# Tuning a minibinder against a DUF4376 domain protein

The target was a DUF4376 domain-containing protein from Hyphomicrobiales: MARYARIVGGVVAEIIETESVAEVFHPEIAASLVETGPQTQPGWVYTGGAFSPPPSQSLPSRNELIAYVADRRWLAEQAGTLWNSFPIHTDDRSQGKYLSELQAIALGVRIDDDPWKFADGLFRPVSNAEFPQLAISAREHVRTVFGIEAVVLAEIESGAITMPAEIDAAFA

The starting design was a 73-residue minibinder: QSERRLRRLARRLLERILEVAKKEGLDITIEDLRDPENEKKVQKVAARYLGRSEEDAAFLIRELKRVVLREEQ

Here is the predicted structure of the unmutated complex.
């Protein structure tokens, strides 16, 4: 069993204990893992092949971590997702537009294959038969992101998460 | 991608709770949670570990179980 730090942007994002990096992790993830000692914690700096604690600052309070999770969840919520390999918006305004379009379908007034503006700026036809699945994809993204928040909050309560970098990793 | 991340995080939390349960004499695995009697025992452990009411802990354990132990159809 060896202890590894996952490095993101020069900062330790999480600590992983495993016997085999290559057998457990995708090669791209494995490339970001650096073996480390028992003192290394999320939030530490990794520079020049060495780990160091962050500049002397007090640890975030539980309330600060809770607020950080909510902000990070909100960003992930709005980040968009894919439907049928095409990018769709998942911000609050777009969530409302999906509901309005579903209602138009239910009322029989939506023209089949009406063009829809995707998150990449391109308009594409979406049939009345397919649009509900597009809306469901957006909803499932939001549900999943809130699920991540719920788990992270429990880990803050347990004391297992103490640093913003650990929260960032949960949503990354 | 996000669903895989949620499942991984949920599994880690559930495993952490089960480790606490084991220290209290309850040797229960994730698969053992399919038995409602085992789930009830773990819910009580989770309530103490997280500082939640038993009702709130029961909800959390039920949701973790659903995410981690997805039923195959």
């Amino acid at each position: 069993m060896a202890r590894y730090a996952r490095i993101v942007g020069g900062v330790v994002a999480e600590i992983i204990e495993t016997e085999s990096v290559a057998e457990v992790f995708h090669p791209e993830i494995a490339a970001s893992l650096v073996e480390t000692g028992p003192q290394t914690q999320p939030g530490w700096v990794y520079t020049g092949g060495a780990f160091s604690p962050p500049p002397s600052q007090s640890l975030p309070s539980r309330n600060e971590l809770i607020a950080y999770v909510a902000d990070r969840r909100w960003l992930a919520e709005q980040a968009g997702t894919l439907w049928n390999s095409f990018p769709i918006h998942t911000d609050d305004r777009s969530q409302g537009k999906y509901l309005s379009e579903l209602q138009a379908i239910a009322l029989g007034v939506r023209i089949d294959d009406d063009p829809w503006k995707f998150a990449d700026g391109l308009f594409r036809p979406v049939s009345n038969a397919e649009f509900p699945q597009l809306a469901i994809s957006a909803r499932e993204h939001v549900r999943t992101v809130f699920g991540i928040e719920a788990v992270v909050l429990a880990e803050i309560e347990s004391g297992a998460i103490t640093m913003p970098a650990e929260i960032d990793a949960a949503f990354a | 991608q996000s669903e895989r991340r949620l499942r991984r995080l949920a599994r880690r939390l559930l495993e952490r709770i089960l480790e606490v349960a084991k220290k209290e004499g309850l040797d229960i695995t994730i698969e053992d949670l399919r038995d409602p009697e085992n789930e009830k025992k773990v819910q009580k452990v989770a309530a103490r570990y997280l500082g939640r009411s038993e009702e709130d802990a029961a909800f959390l354990i039920r949701e973790l179980k659903r995410v981690v132990l997805r039923e195959e159809q």

The site lay on the target's C-terminal helices. From the binder's first helix, L6, L9 and L13 packed along a largely nonpolar strip formed by target T144, G147, I148, V151 and A170. Binder Y49 and L50, in the third helix, covered the area around target A154 and S158. At the edges, binder R5 hydrogen-bonded to the backbone of target A172, and binder R16 and R52 formed salt bridges with target E155 and E157.

None of these binders was made or assayed, so every structure and binding effect described here is a prediction. Each candidate was built from and compared with the parent sequence, meaning the best design up to that point. All substitutions were in the binder.

## Candidate 1: E3F+L6F+E63M

E3F+L6F+E63M sent predicted affinity up. In the first helix, E3 had sat near the like charge of target E140, whereas F3 was neutral and grazed target T144. F6 kept the leucine's contacts with target T144, G147 and I148 and also reached V151. In the fourth helix, M63 packed against target A150, where the glutamate had made no lasting contact. Binder R66 also no longer sat close to target R143.

Less repulsion and more nonpolar contact could both have helped, though the gain could not be assigned to one substitution. This candidate became the parent sequence.

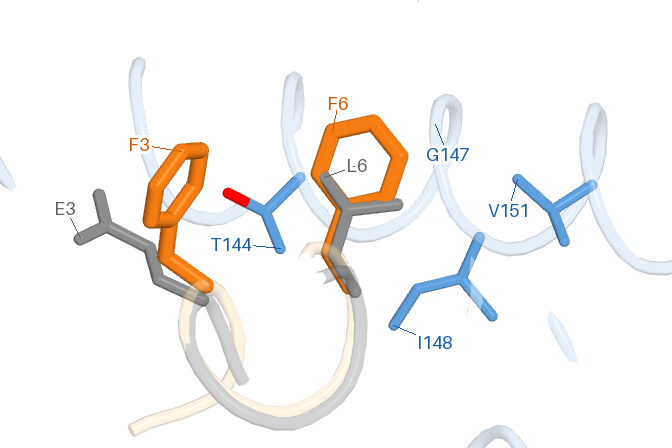
L6F and E3F beside target T144, G147, I148 and V151, with old side chains in gray, new ones in orange and target residues in blue. Only one of the repeated predictions is pictured each time, with dashes for its possible hydrogen bonds; the text follows the consensus of the predictions, so the two can differ.

## Candidate 2: M63T

Predicted affinity following M63T was maintained at about the parent's level. The shorter threonine lost the contact with target A150, while binder L13 picked up target A154. Either the methionine contact was worth little or the new one offset it. M63 was retained.

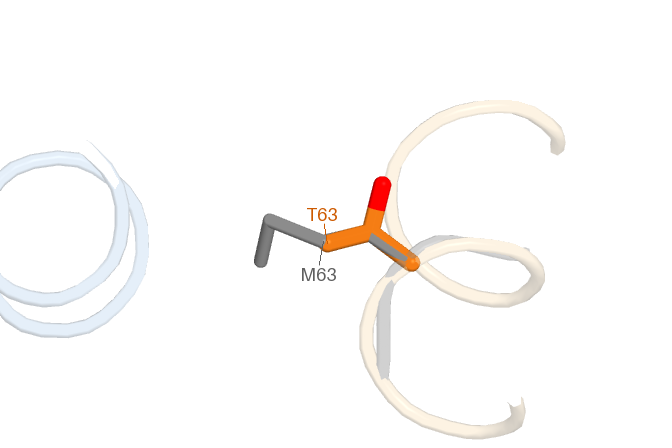
M63T, with the old binder overlaid on the new pose and no target residue near enough to draw.

## Candidate 3: L9I+R16K+L50F

Under L9I+R16K+L50F, the modelled interaction was strongly disfavoured. In the parent, L9 had packed on target A170, R16 had paired with target E155 and touched A160, and L50 had covered target A154 and S158. The candidate could not be placed reliably on the target, leaving no new contacts to interpret. Each substitution preserved chemical class but altered shape or reach, so even conservative changes could add up badly. All were discarded.

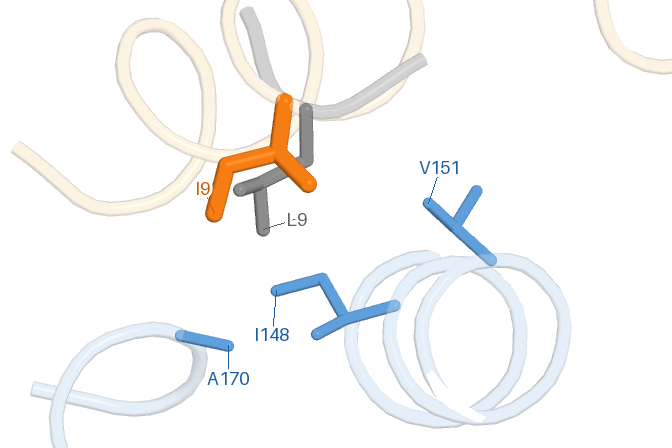
L9I overlaid on the parent's pose, beside target I148, V151 and A170.

## Candidate 4: F3M

Against the target, the F3M form was predicted to perform on a par with the parent sequence. Methionine brushed target T144 just as phenylalanine had, suggesting that this peripheral position did not need an aromatic ring. F3 stayed.

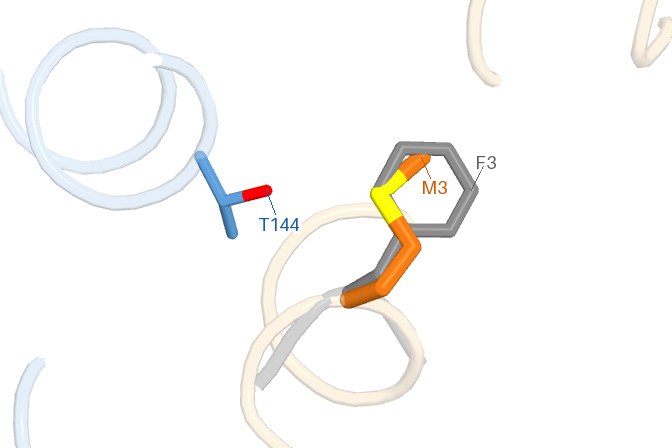
F3M near target T144, with the old binder overlaid on the new pose.

## Candidate 5: Y49F

With Y49F, computed affinity went up. This third-helix residue lost only its hydroxyl, and the ring still packed on target S158. Elsewhere, binder L13 gained contact with target A154, while binder R66 returned to the vicinity of target R143. These contacts did not clearly explain the gain, although shedding a polar group may have made the ring easier to bury. Y49F entered the parent sequence.

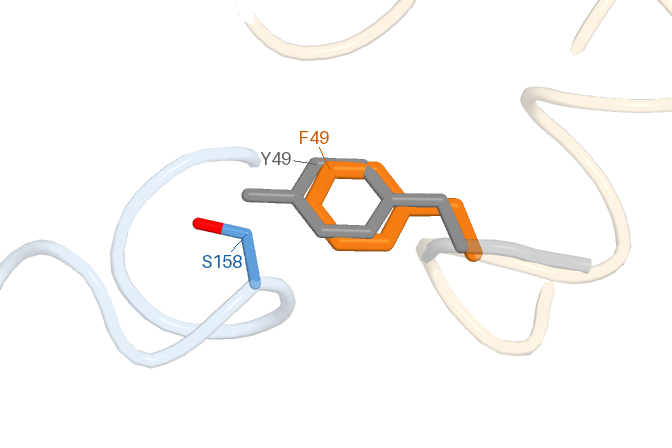
Y49F beside target S158.

## Candidate 6: F6Y+F49L+L64Y

Predicted affinity following F6Y+F49L+L64Y decreased sharply. F6 had rested on target T144, G147, I148 and V151, F49 had lain on target S158, and L64 in the fourth helix had only grazed target V151. No dependable binding arrangement emerged afterwards. The added hydroxyls, extra bulk at position 64 or missing ring at position 49 could each have been responsible. The parent stood.

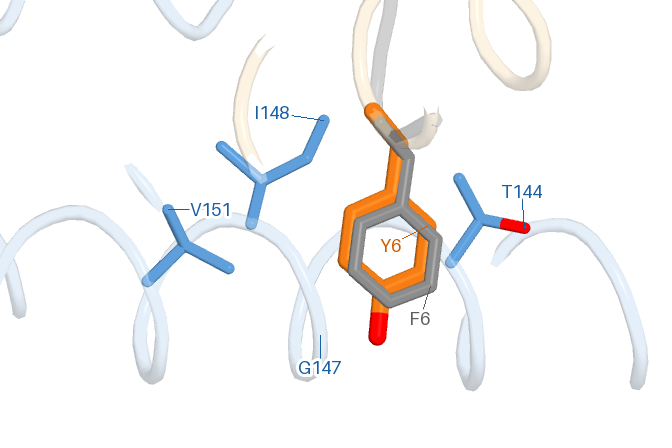
F6Y overlaid on the parent's pose, beside target T144, G147, I148 and V151.

## Candidate 7: F6D+R12K+L13I

Under F6D+R12K+L13I, the modelled interaction was disfavoured, and the binder settled in a different orientation. D6 left the patch that phenylalanine had covered and hydrogen-bonded to target T81 and H141. K12 bonded to the backbone of target A169 and A172, whereas R12 had only skimmed target E155. I13 packed on target I148 and V151 instead of V151, A154 and E155.

The new hydrogen bonds apparently did not repay the lost packing. A carboxylate is costly to bury, making D6 a plausible but unconfirmed cause. None of these substitutions was kept.

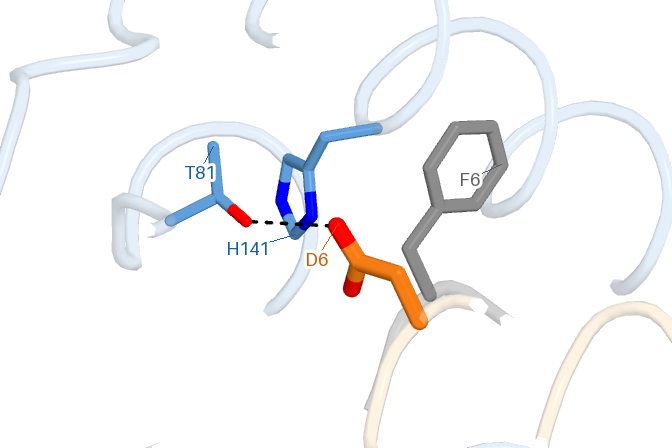
F6D with target T81 and H141, the old binder overlaid on the new pose.

## Candidate 8: S2L+R62K

The S2L+R62K form was predicted to bind better than the parent sequence. Near the binder's N-terminus, serine had scarcely reached target T144 and I148, but leucine packed against both, and neighbouring F3 now packed on T144 too. Position 62, in the fourth helix, made no persistent target contact as arginine or lysine. Wider nonpolar coverage by L2 was the likelier explanation, though it was never tested alone. Both substitutions were carried forward.

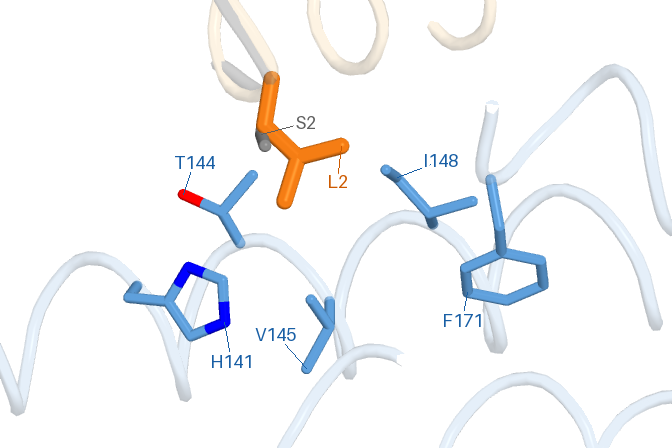
S2L among target H141, T144, V145, I148 and F171, with the old binder overlaid on the new pose.

## Candidate 9: R5W+A10W+L13Y

R5W+A10W+L13Y sent predicted affinity far down, with no trustworthy complex to inspect. Binder R5 had hydrogen-bonded to the backbone of target A169 and packed on A170, despite lying near the like charge of target R6. A10 had lightly touched target V151, and L13 had packed on target V151 and E155. Placing so many large rings along the first helix may have crowded the interface. The candidate was dropped.

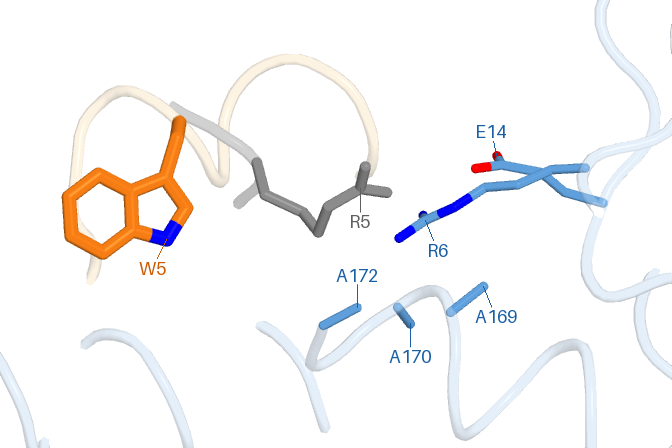
R5W overlaid on the parent's pose, near target R6, E14, A169, A170 and A172.

## Candidate 10: F6L+D56G+F59W

Predicted affinity following F6L+D56G+F59W increased. The restored L6 still covered target T144, G147 and I148 but gave up V151. In the fourth helix, position 56 made no stable target contact before or after. W59 reached target A150, which F59 had not, while binder M63 lost its contact there.

The larger indole may have been a better cover for this small alanine, but the individual contributions remained unresolved. Phenylalanine at position 6 was evidently dispensable in this combination, which became the parent sequence.

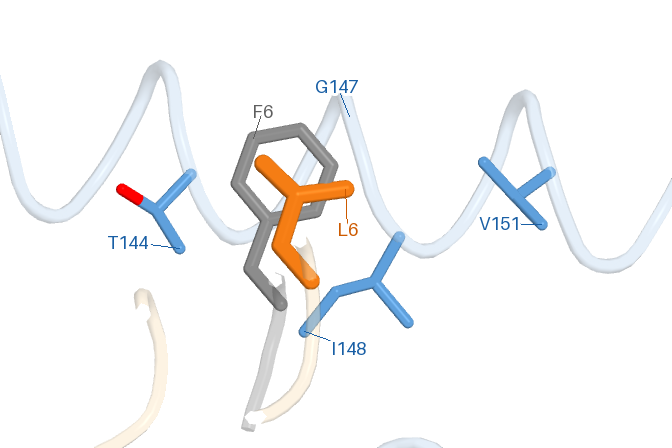
F6L beside target T144, G147, I148 and V151.

## Candidate 11: L50K

Under L50K, the modelled interaction was heavily disfavoured. Leucine had packed on target A154, E157 and S158, whereas lysine only glanced off the last two and formed no salt bridge with E157. Binder L60 gained contact with target A154, evidently without making up the loss. Despite the nearby acid, this position seemed to need nonpolar packing more than a complementary charge. L50 was kept.

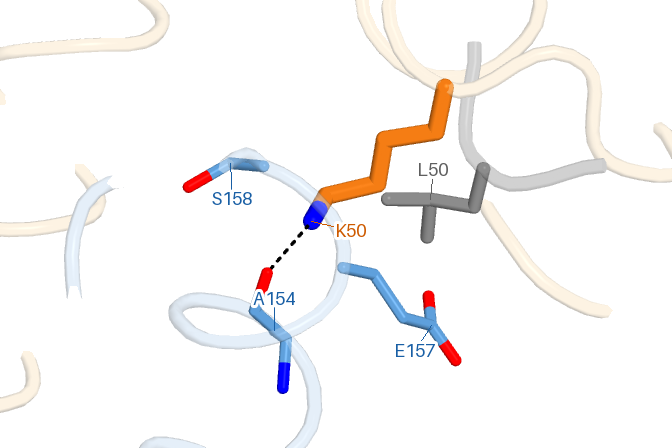
L50K beside target A154, E157 and S158.

## Candidate 12: L13T

Against the target, the L13T form was expected to perform worse than the parent sequence. Threonine kept contact with target E155 and added a hydrogen bond to it, but lost the leucine's packing on target V151. Binder L60 again picked up target A154. Covering the valine therefore appeared more valuable than the polar bond, and L13 remained.

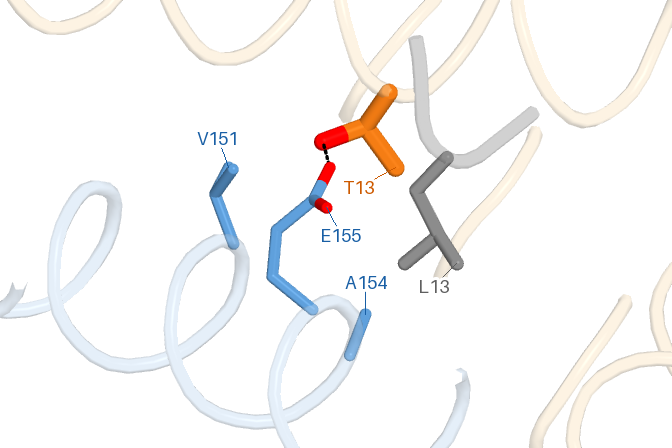
L13T beside target V151, A154 and E155.

## Candidate 13: R5H+L60I+L64F

For R5H+L60I+L64F, computed affinity was steeply down. Arginine had hydrogen-bonded to the backbone of target A169 and A172 and packed on A170, but the shorter histidine hardly reached them. I60 lost the leucine's faint contacts with target A150 and A154, while F64 went from a light touch on target V151 to packing on both A150 and V151.

Elsewhere, binder R8 gained a salt bridge with target E14 and binder L9 reached target V151, but L50 lost target E157 and S158. The losses at positions 5 and 50 may have outweighed these gains. The parent was unchanged.

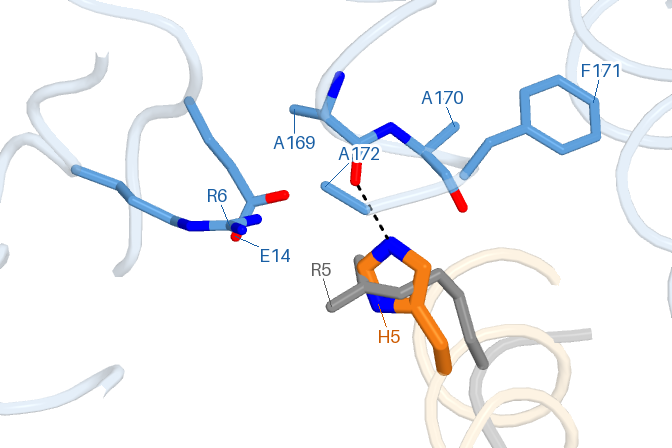
R5H near target R6, E14, A169, A170, F171 and A172.

## Candidate 14: L13Y+R16Q

Predicted affinity following L13Y+R16Q decreased greatly, and the binder's placement became uncertain. Tyrosine put a bulky ring where leucine had met target V151 and E155, and neutral glutamine could not reproduce the arginine's salt bridge with E155. Either change might have unsettled this part of the first helix. Neither was adopted.

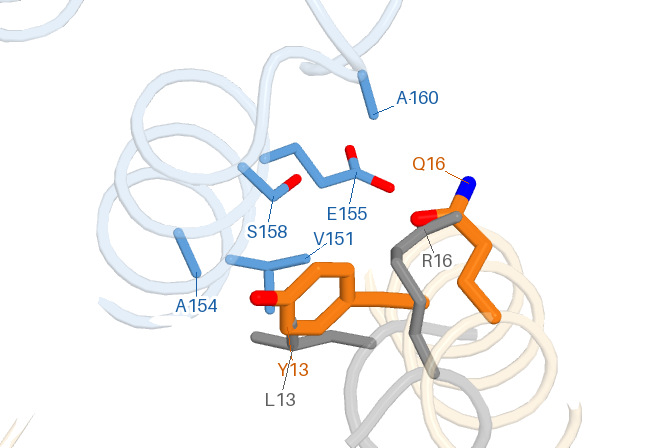
L13Y and R16Q overlaid on the parent's pose, near target V151, A154, E155, S158 and A160.

## Candidate 15: R5E+L6R

Under R5E+L6R, the modelled interaction was strongly disfavoured, and the binder docked differently. E5 kept none of the arginine's contacts with target A169, A170 and A172, as might be expected of an acid facing backbone carbonyls and the chain's terminal carboxylate. Binder R6 left the leucine's patch, forming a salt bridge with target E140, hydrogen-bonding to the backbone of target L82 and packing on target S137 and H141. The pair was set aside.

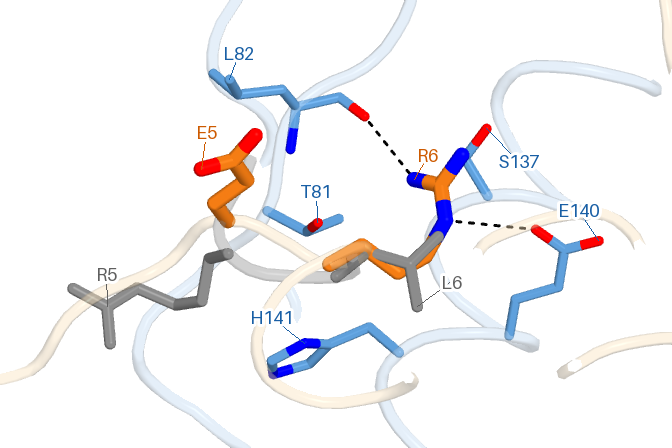
L6R and R5E with target T81, L82, S137, E140 and H141, the old binder overlaid on the new pose.

## Candidate 16: L6R

The L6R form was predicted to perform far worse than the parent sequence. Arginine again traded packing on target T144, G147 and I148 for a salt bridge with target E140, and the binder shifted. Even relief of the like-charge approach between binder R66 and target R143 did not compensate. This single substitution supported the inference that the patch needed a hydrophobic partner, and L6 was retained.

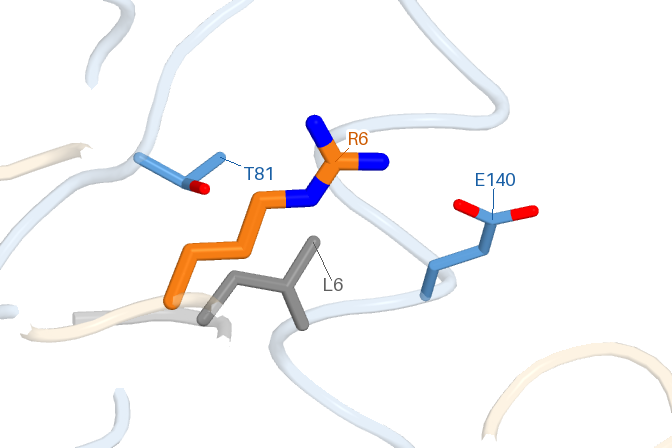
L6R near target T81 and E140, with the old binder overlaid on the new pose.

## Candidate 17: L6N+L13Y

L6N+L13Y drove predicted affinity far down and yielded no credible docked structure. Asparagine brought a polar amide to the position facing target T144, G147 and I148, while tyrosine replaced the leucine lying on target V151 and E155. Every candidate containing Y13 had fared this way, though always with other substitutions present. The parent was kept.

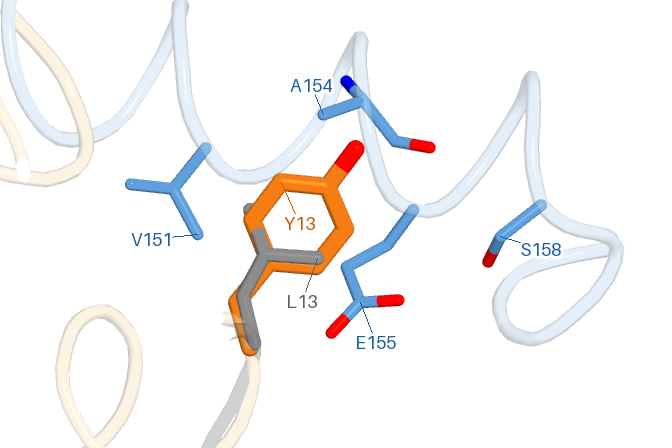
L13Y overlaid on the parent's pose, near target V151, A154, E155 and S158.

## The resulting design

The best design overall was candidate 10: QLFRRLRRLARRLLERILEVAKKEGLDITIEDLRDPENEKKVQKVAARFLGRSEEGAAWLIKMLKRVVLREEQ

It carried S2L+E3F+Y49F+D56G+F59W+R62K+E63M, with position 6 back at its original leucine. It was predicted to bind far better than the starting design, and its interface was modelled with confidence.

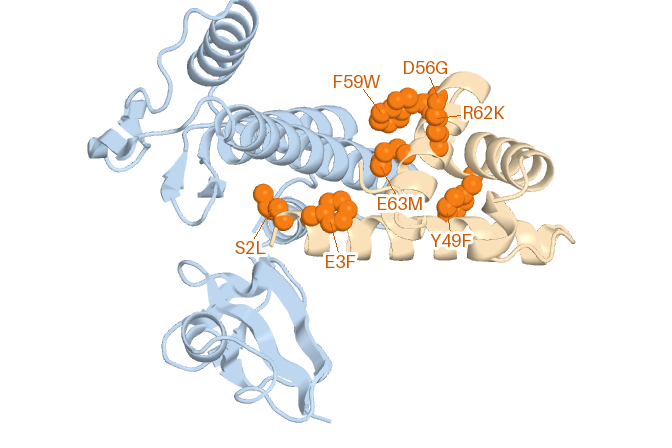
The whole final complex, with the target in pale blue, the binder in pale orange and side chains that differ from the start as orange spheres.

## What this target wants from a binder

The predictions favoured a hydrophobic face on the binder's first helix: leucine or phenylalanine at position 6 over target T144, G147 and I148, leucine at 9 on target A170, and leucine at 13 on target V151. In the third helix, they favoured leucine at 50 across target A154, E157 and S158, and phenylalanine over tyrosine at 49. Nonpolar residues at 2 and 3 and tryptophan at 59, facing target A150, arrived in improved combinations, so their individual value was less certain.

Charge appeared best placed at the rim, with binder R5 bonding to the backbone of target A169 and A172, and binder R16 and R52 pairing with target E155 and E157. These arginines were never changed alone, and R52 was never changed at all.

The predictions argued against charged or polar side chains at binder positions 6, 13 and 50, even where they offered a new hydrogen bond or salt bridge, and against crowding the first helix with several large rings.